Reading a nanobody interface with a PylC N-terminal domain protein

The binder, a nanobody, covers a mostly helical surface of a PylC N-terminal domain-containing protein from Bacteroidota. Leucines and a tyrosine lie there among polar and acidic side chains, with a few loop residues alongside. Every structure and outcome here is a model's prediction, and none has been checked by experiment.

Target sequence: MNILITAANSAEAHRLKNQLNTENIILGDYLELPAFMLKSANMIRLPNPISLSYTHEMLTLCLDKEIKKVYALREEELTNLVKAEQLFGEYGIEVVHGS

Starting nanobody: QVQLQESGGGLVQAGGSLTLSCAVSGLTFSNSIMGWFRQAPGKEREFVAAIFVRDGYPYYTDSVKGRFTISRDNAKNTVFLQMNSLKPEDTAVYYCAATSVGRGLSLRKPSYAEYWGQGTQVTVSS

The two are predicted to dock like this:
């Protein structure tokens, strides 16, 4: 079981990773990541939320990476993923609503 | 009992086209991710294409994008792989594969597949 936390550039993503305190965390961002960050294990580039197929691109990525829970920290990501929450749930993936 | 039966393989010249079919029984077709893997002599079995059967959304390995199209016919419980602009490096045994949606896995890796067909040979002559 892996957990995806988006907005890997942000301090918020890293604080959440530390708060969850588990080894099964993948960080990612749809924005360009510096090469030094991409050298880290469990750091990935994410689909862009403006893509017409964003929902299925994220679903496919989650299934490929065995991700069961997604913390979408960017507003544009969460807005799209919440609309697809039932679809993700059918594939065994929880979209975590932010707080 | 789940059965996947491939058909449509054969010999074709480079630049030609073939359509593979995979008829499925013994599983809930609409709750499946279905797709194709291939294995060339001396190589590992590799992912080619898959489709989310319910939605009709396909995904592909990079080397076949634009040349291969995966589709399904829900009425016939059948998945198709249209292969165009074939190249000698496409020569392989092609395997139909399936996994159920509830497993939360794609078909990106052979170890993710629950069910396999027997394979059909595709040979592309130069």

Residues are numbered sequentially along each chain, without an antibody numbering scheme. Each mutant is built on and compared with the current lead, initially the starting nanobody.

Mutant 1. In the binder's CDR2, R54 forms a salt bridge with target E90, and D55 hydrogen-bonds to target H56. Do R54Y and D55Q together help, hurt or do neither?

Result: They hurt predicted binding badly, and no reliable pose emerges. Losing the charge pair with E90 may contribute, though either swap could be responsible.

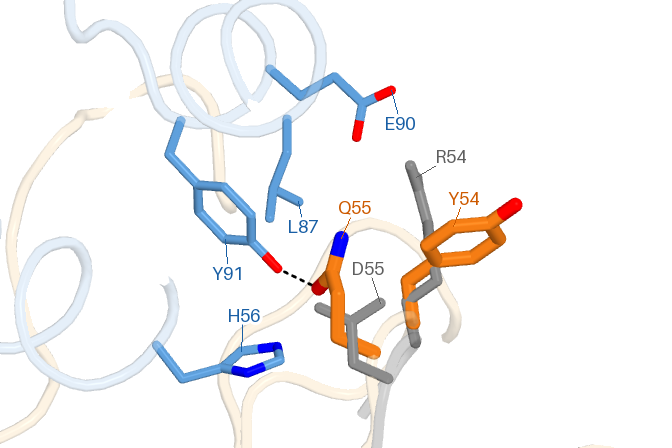
R54Y and D55Q near target H56, L87, E90 and Y91, with old side chains gray, new ones orange and target residues blue. In every panel, a dashed line is a polar contact in that particular model; a bond that most other predictions lack is treated as absent in the text.

Mutant 2. Binder P58, in CDR2, makes no consistent contact with the target. Does P58A bind better or worse than the current lead?

Result: Worse, the model predicts, and its placement is uncertain. Contacts do not explain this; proline restricts the backbone, so the effect may involve loop shape in this particular sequence.

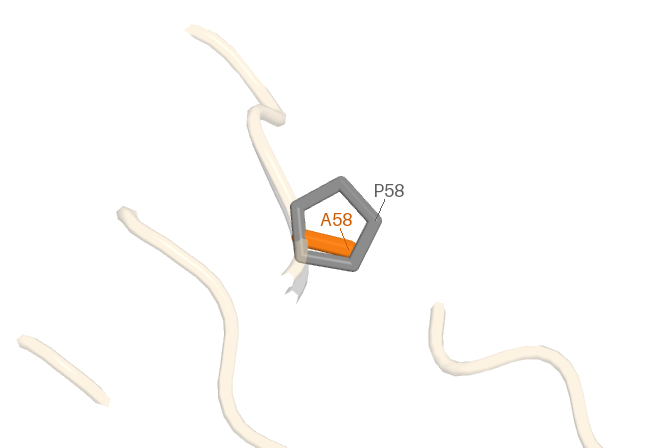
P58A, with no target residue near enough to draw.

Mutant 3. In CDR3, the backbone of binder G104 hydrogen-bonds to target K68, while binder R108 forms a salt bridge with target D64. Is G104I with R108N a gain, a loss or neutral?

Result: A large predicted loss, with no dependable pose. Isoleucine may strain a backbone shape that glycine allows, and asparagine cannot supply arginine's charge.

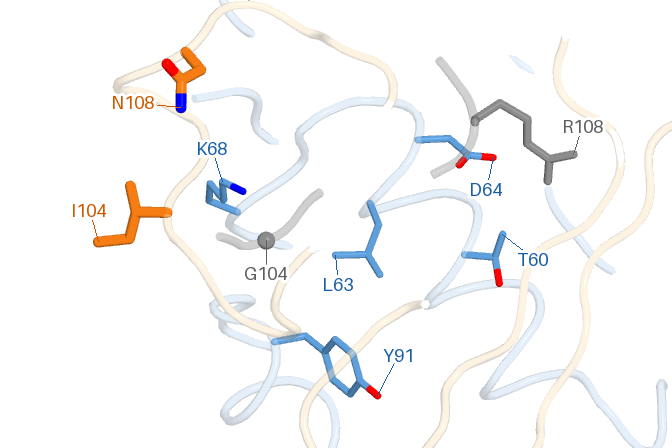
G104I and R108N overlaid on the earlier pose, near target L63, D64 and K68.

Mutant 4. In CDR3, binder S106 lies against target L63 and hydrogen-bonds to D64. Binder Y112 hydrogen-bonds to target E66 and the backbone of D64. True or false: S106R with Y112E would cost binding.

Result: True, and the predicted cost is large, with no trustworthy pose. Arginine may crowd the serine's site, while glutamate would bring negative charge to an acidic patch.

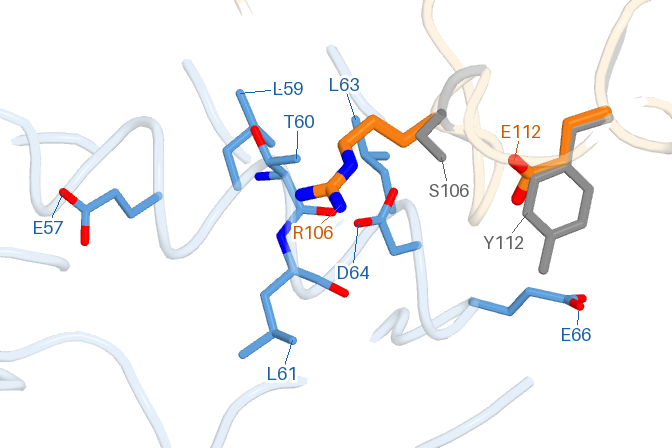
S106R and Y112E overlaid on the earlier pose, near target L63, D64 and E66.

Mutant 5. Binder Y57, in CDR2, rests on target S53 and H56, and binder R108 pairs with target D64. What happens to binding with Y57H and R108H?

Result: Predicted binding falls sharply, and the model cannot settle on a pose. Histidine is shorter than arginine and mostly uncharged, so it probably serves D64 poorly. The share due to Y57H is unknown.

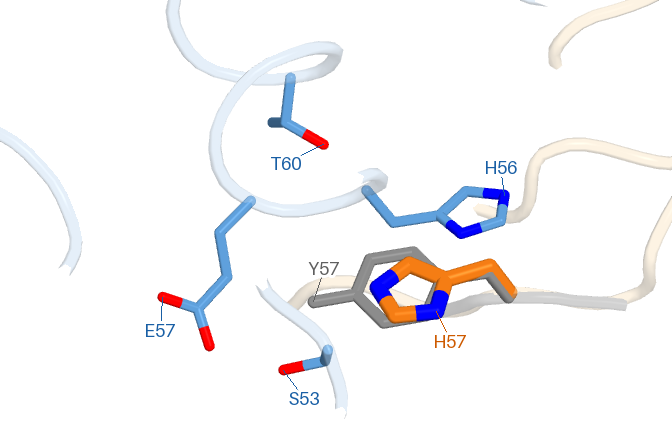
Y57H overlaid on the earlier pose, near target S53, H56 and T60.

Mutant 6. Binder S106 contacts target L63 and D64, and binder Y112 contacts D64 and E66. Do S106R and Y112K make a weaker or stronger partner?

Result: Much weaker, by prediction, with no reliable pose. Neither charge at 112 works alongside S106R, suggesting that crowding at 106, loss of the tyrosine, or both are the trouble.

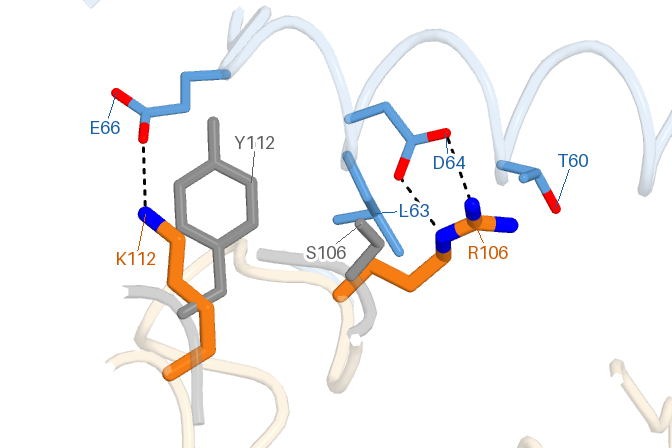
S106R and Y112K near target L63, D64 and E66.

Mutant 7. Binder I33, in CDR1, leans on target Y91. Binder F52, in CDR2, nestles among target H56, L59, T60, L63 and Y91. Do I33Y and F52V help, hurt or do neither?

Result: They hurt greatly in the model, which finds no convincing pose. Valine may underfill this largely hydrophobic patch, and tyrosine may be too bulky at 33.

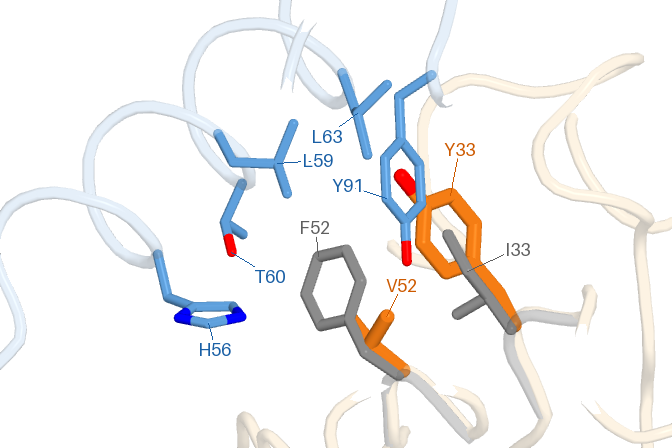
I33Y and F52V overlaid on the earlier pose, near target L59, T60, L63 and Y91.

Mutant 8. In CDR3, binder V101 rests against target Y91, and binder L105 against target E66. With V101K and L105R, is binding better or worse?

Result: Better, as predicted, and this becomes the current lead. R105 contacts target D64 and forms a salt bridge with E66, while K101 only grazes target G89, E90 and G92. Elsewhere, binder S32 and V53 gain backbone hydrogen bonds to target Y91, and binder R54 meets L87. Binder F52 and Y59 lose touch with target T60, and D55 stops packing against H56. Positive charge plausibly suits this acidic surface, but neither swap can be credited alone.

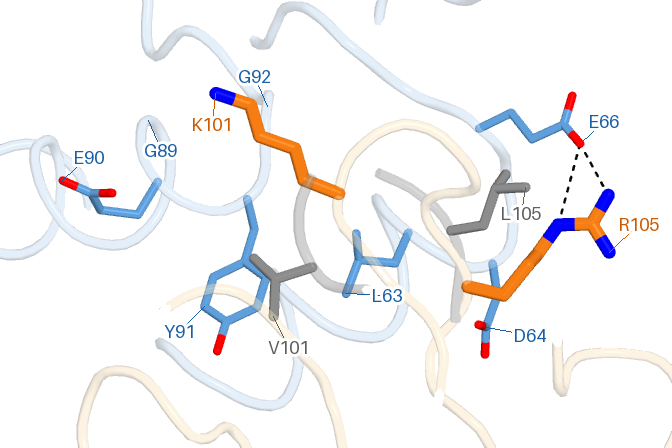
V101K and L105R near target D64, E66, E90 and Y91.

Mutant 9. Binder D55 now hydrogen-bonds to target H56 and touches L87. Is D55E a gain, a loss or neutral?

Result: A predicted gain, carried forward as the current lead. E55 lies against target H56 and L87 and hydrogen-bonds to Y91. Binder F52 and Y59 regain target T60, and K101 forms a salt bridge with E90, while the new contacts of binder S32, V53 and R54 disappear. Glutamate's extra reach seems to outweigh sitting near the like charge of target E90.

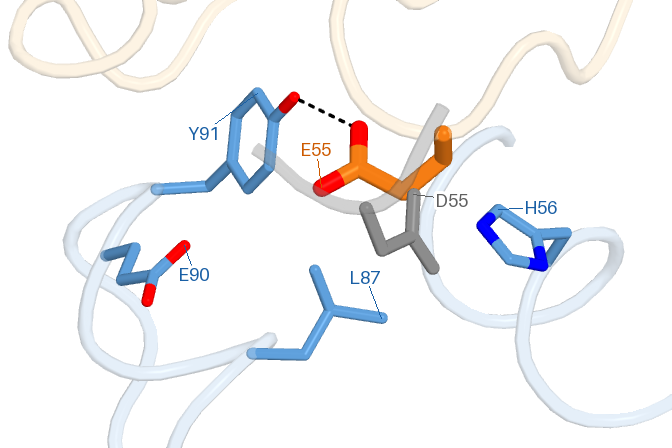
D55E near target H56, L87, E90 and Y91.

Mutant 10. Binder K101 lies against target E90 and Y91, with a salt bridge to E90. True or false: K101Q would cost binding.

Result: False; predicted binding is about the same, and the current lead keeps lysine. Q101 still touches Y91 and hydrogen-bonds to the backbone of E90. A long polar side chain apparently suffices without the charge.

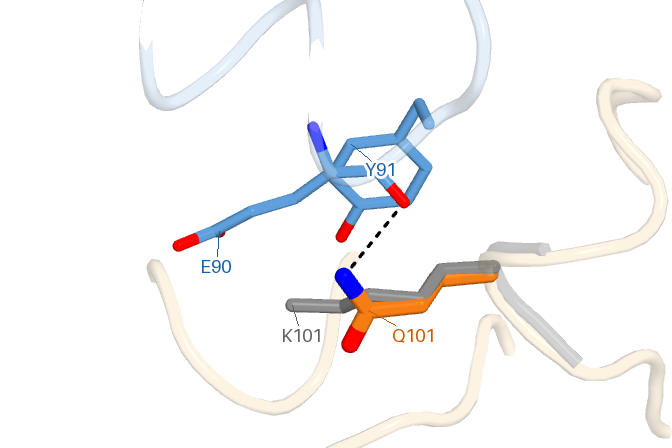
K101Q near target E90 and Y91.

Mutant 11. Binder R108 still presses against target D64 in a salt bridge. What does R108Y do to binding?

Result: Predicted binding drops steeply, leaving no dependable pose. This single swap isolates position 108. Tyrosine, like asparagine and histidine earlier, lacks the long, positively charged side chain that D64 appears to need.

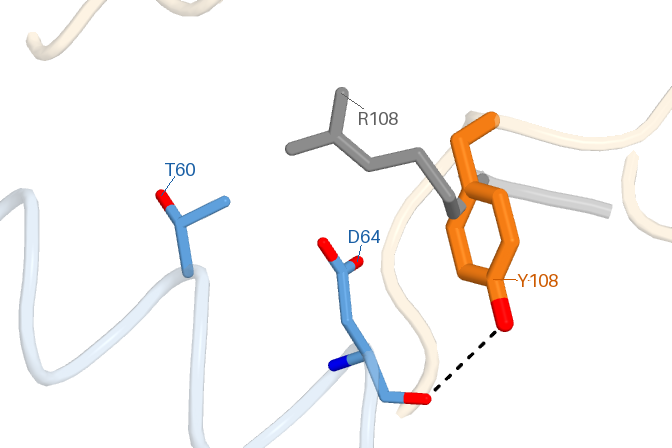
R108Y near target T60 and D64.

Mutant 12. Binder G104 bonds through its backbone to target K68. Binder S106 hydrogen-bonds to target D64 and, backbone to backbone, to L63. Do G104Y and S106A make a weaker or stronger partner?

Result: Far weaker, it appears from the model, and the pose is unresolved. Bulk at 104 may distort the loop, and alanine lacks a hydroxyl to offer D64. Either could account for it.

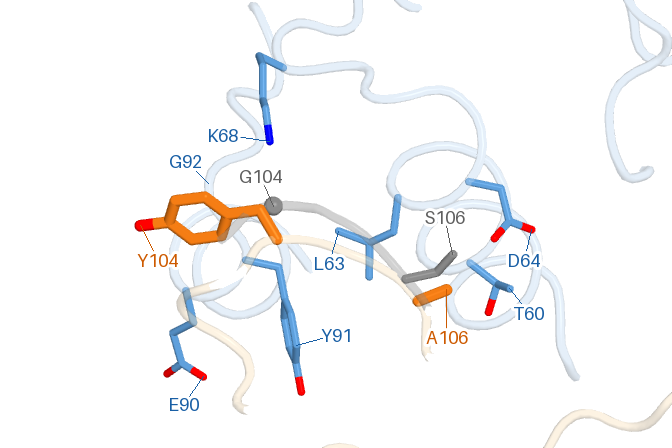
G104Y and S106A near target L63, D64 and K68.

Mutant 13. Binder I33 touches target Y91, and binder F52 covers target L59, T60, L63 and Y91. Do I33F and F52H help, hurt or do neither?

Result: They hurt predicted binding severely, with no reliable placement. As in mutant 7, a ring at 33 may crowd the site. Histidine may also be too polar for the target's leucines.

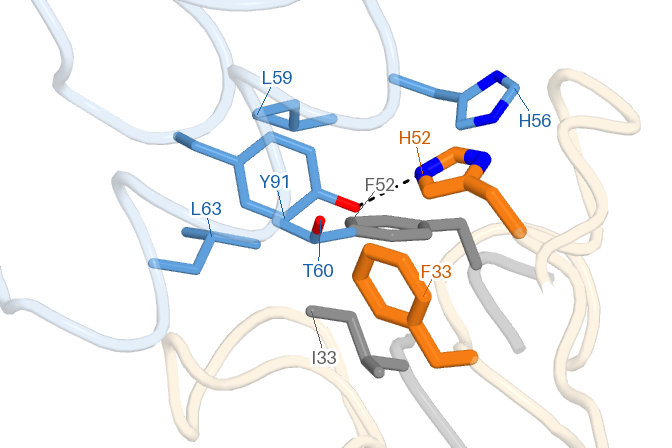
I33F and F52H near target L59, T60, L63 and Y91.

Mutant 14. Binder Y57 rests on target H56, and binder G102, in CDR3, just brushes target E90. With Y57F and G102S, is binding better or worse?

Result: Neither; the prediction is about the same, and the current lead stands. F57 keeps the H56 contact, suggesting that the hydroxyl is dispensable, and S102 makes no lasting contact. The hydrogen bonds from binder S106 and Y112 to the target's backbone vanish without evident net cost.

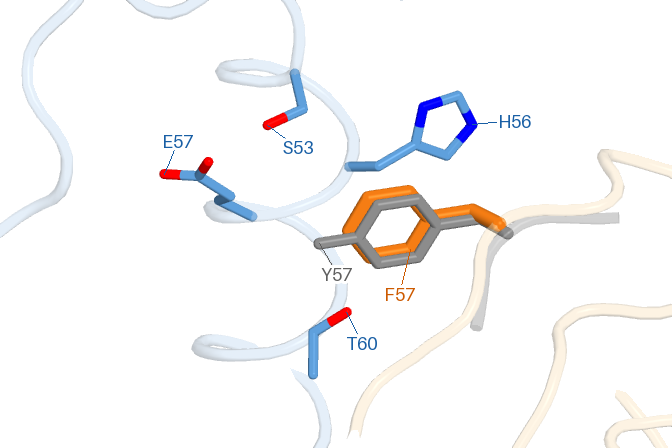
Y57F near target S53, H56 and T60.

Mutant 15. Neither binder P58 in CDR2 nor binder T99 in CDR3 keeps a contact with the target. Is P58A with T99V a gain, a loss or neutral?

Result: A predicted gain, making this the current lead. Neither new residue holds a target contact, so contacts offer no explanation. P58A alone fared worse in the starting nanobody, so valine or the intervening swaps may change how the loops accommodate it. T99V is never tried alone.

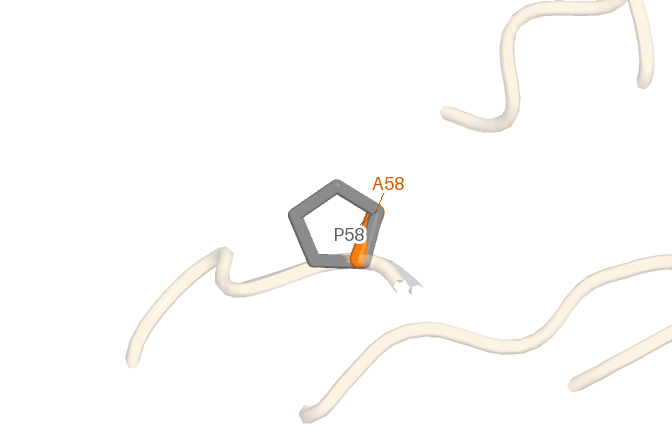
P58A, with no target residue within drawing range.

Mutant 16. Binder F52 sits against target L59, T60, L63 and Y91. True or false: F52L would cost binding.

Result: False; predicted binding is roughly retained, and the current lead keeps phenylalanine. L52 touches only T60 and Y91, but binder E55 now packs against Y91 and binder Y57 against T60. These neighbours may compensate for the smaller hydrophobic side chain.

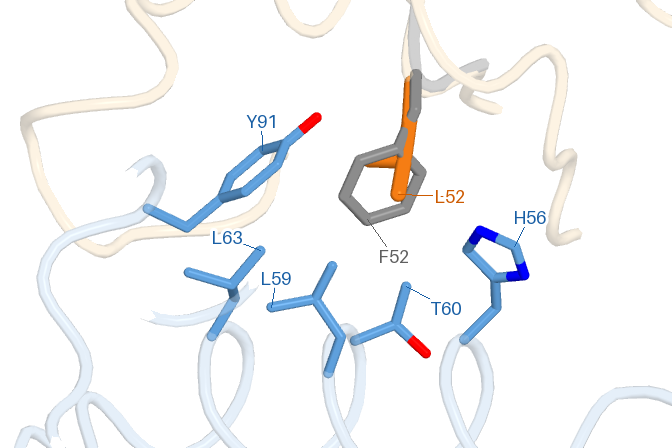
F52L near target L59, T60, L63 and Y91.

The best design overall is mutant 15, carrying D55E, P58A, T99V, V101K and L105R. It is predicted to bind far better than the starting nanobody, with a confidently modelled interface.

Final nanobody: QVQLQESGGGLVQAGGSLTLSCAVSGLTFSNSIMGWFRQAPGKEREFVAAIFVREGYAYYTDSVKGRFTISRDNAKNTVFLQMNSLKPEDTAVYYCAAVSKGRGRSLRKPSYAEYWGQGTQVTVSS

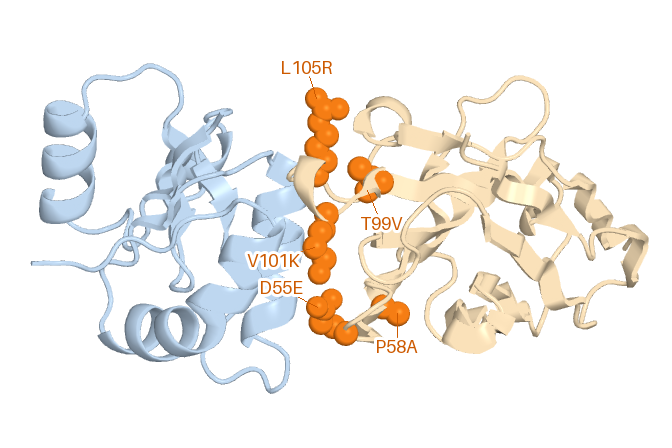
The final complex, with the target pale blue, the binder pale orange and side chains that differ from the start as orange spheres.

For this target, the predictions favor hydrophobic cover over L59, T60, L63 and Y91, with charged partners for the nearby acids. Binder position 52 takes phenylalanine or leucine, with isoleucine at 33 against target Y91. The clearest requirement is binder R108 facing target D64. The best design also pairs binder R105 with target E66 and binder R54 with target E90. Glutamate is favored over aspartate at binder 55, reaching target Y91. Lysine or glutamine serves at 101, and tyrosine or phenylalanine at 57 against target H56.

The predictions also favor keeping binder G104, S106 and Y112 along target L63, D64, E66 and K68, though these are changed only in pairs. On similarly paired evidence, avoid rings at 33, valine or histidine at 52, bulk at 104, arginine or alanine at 106, and charge at 112. Swaps without target contacts, as at 58 and 99, can matter too and need judging in the sequence that carries them.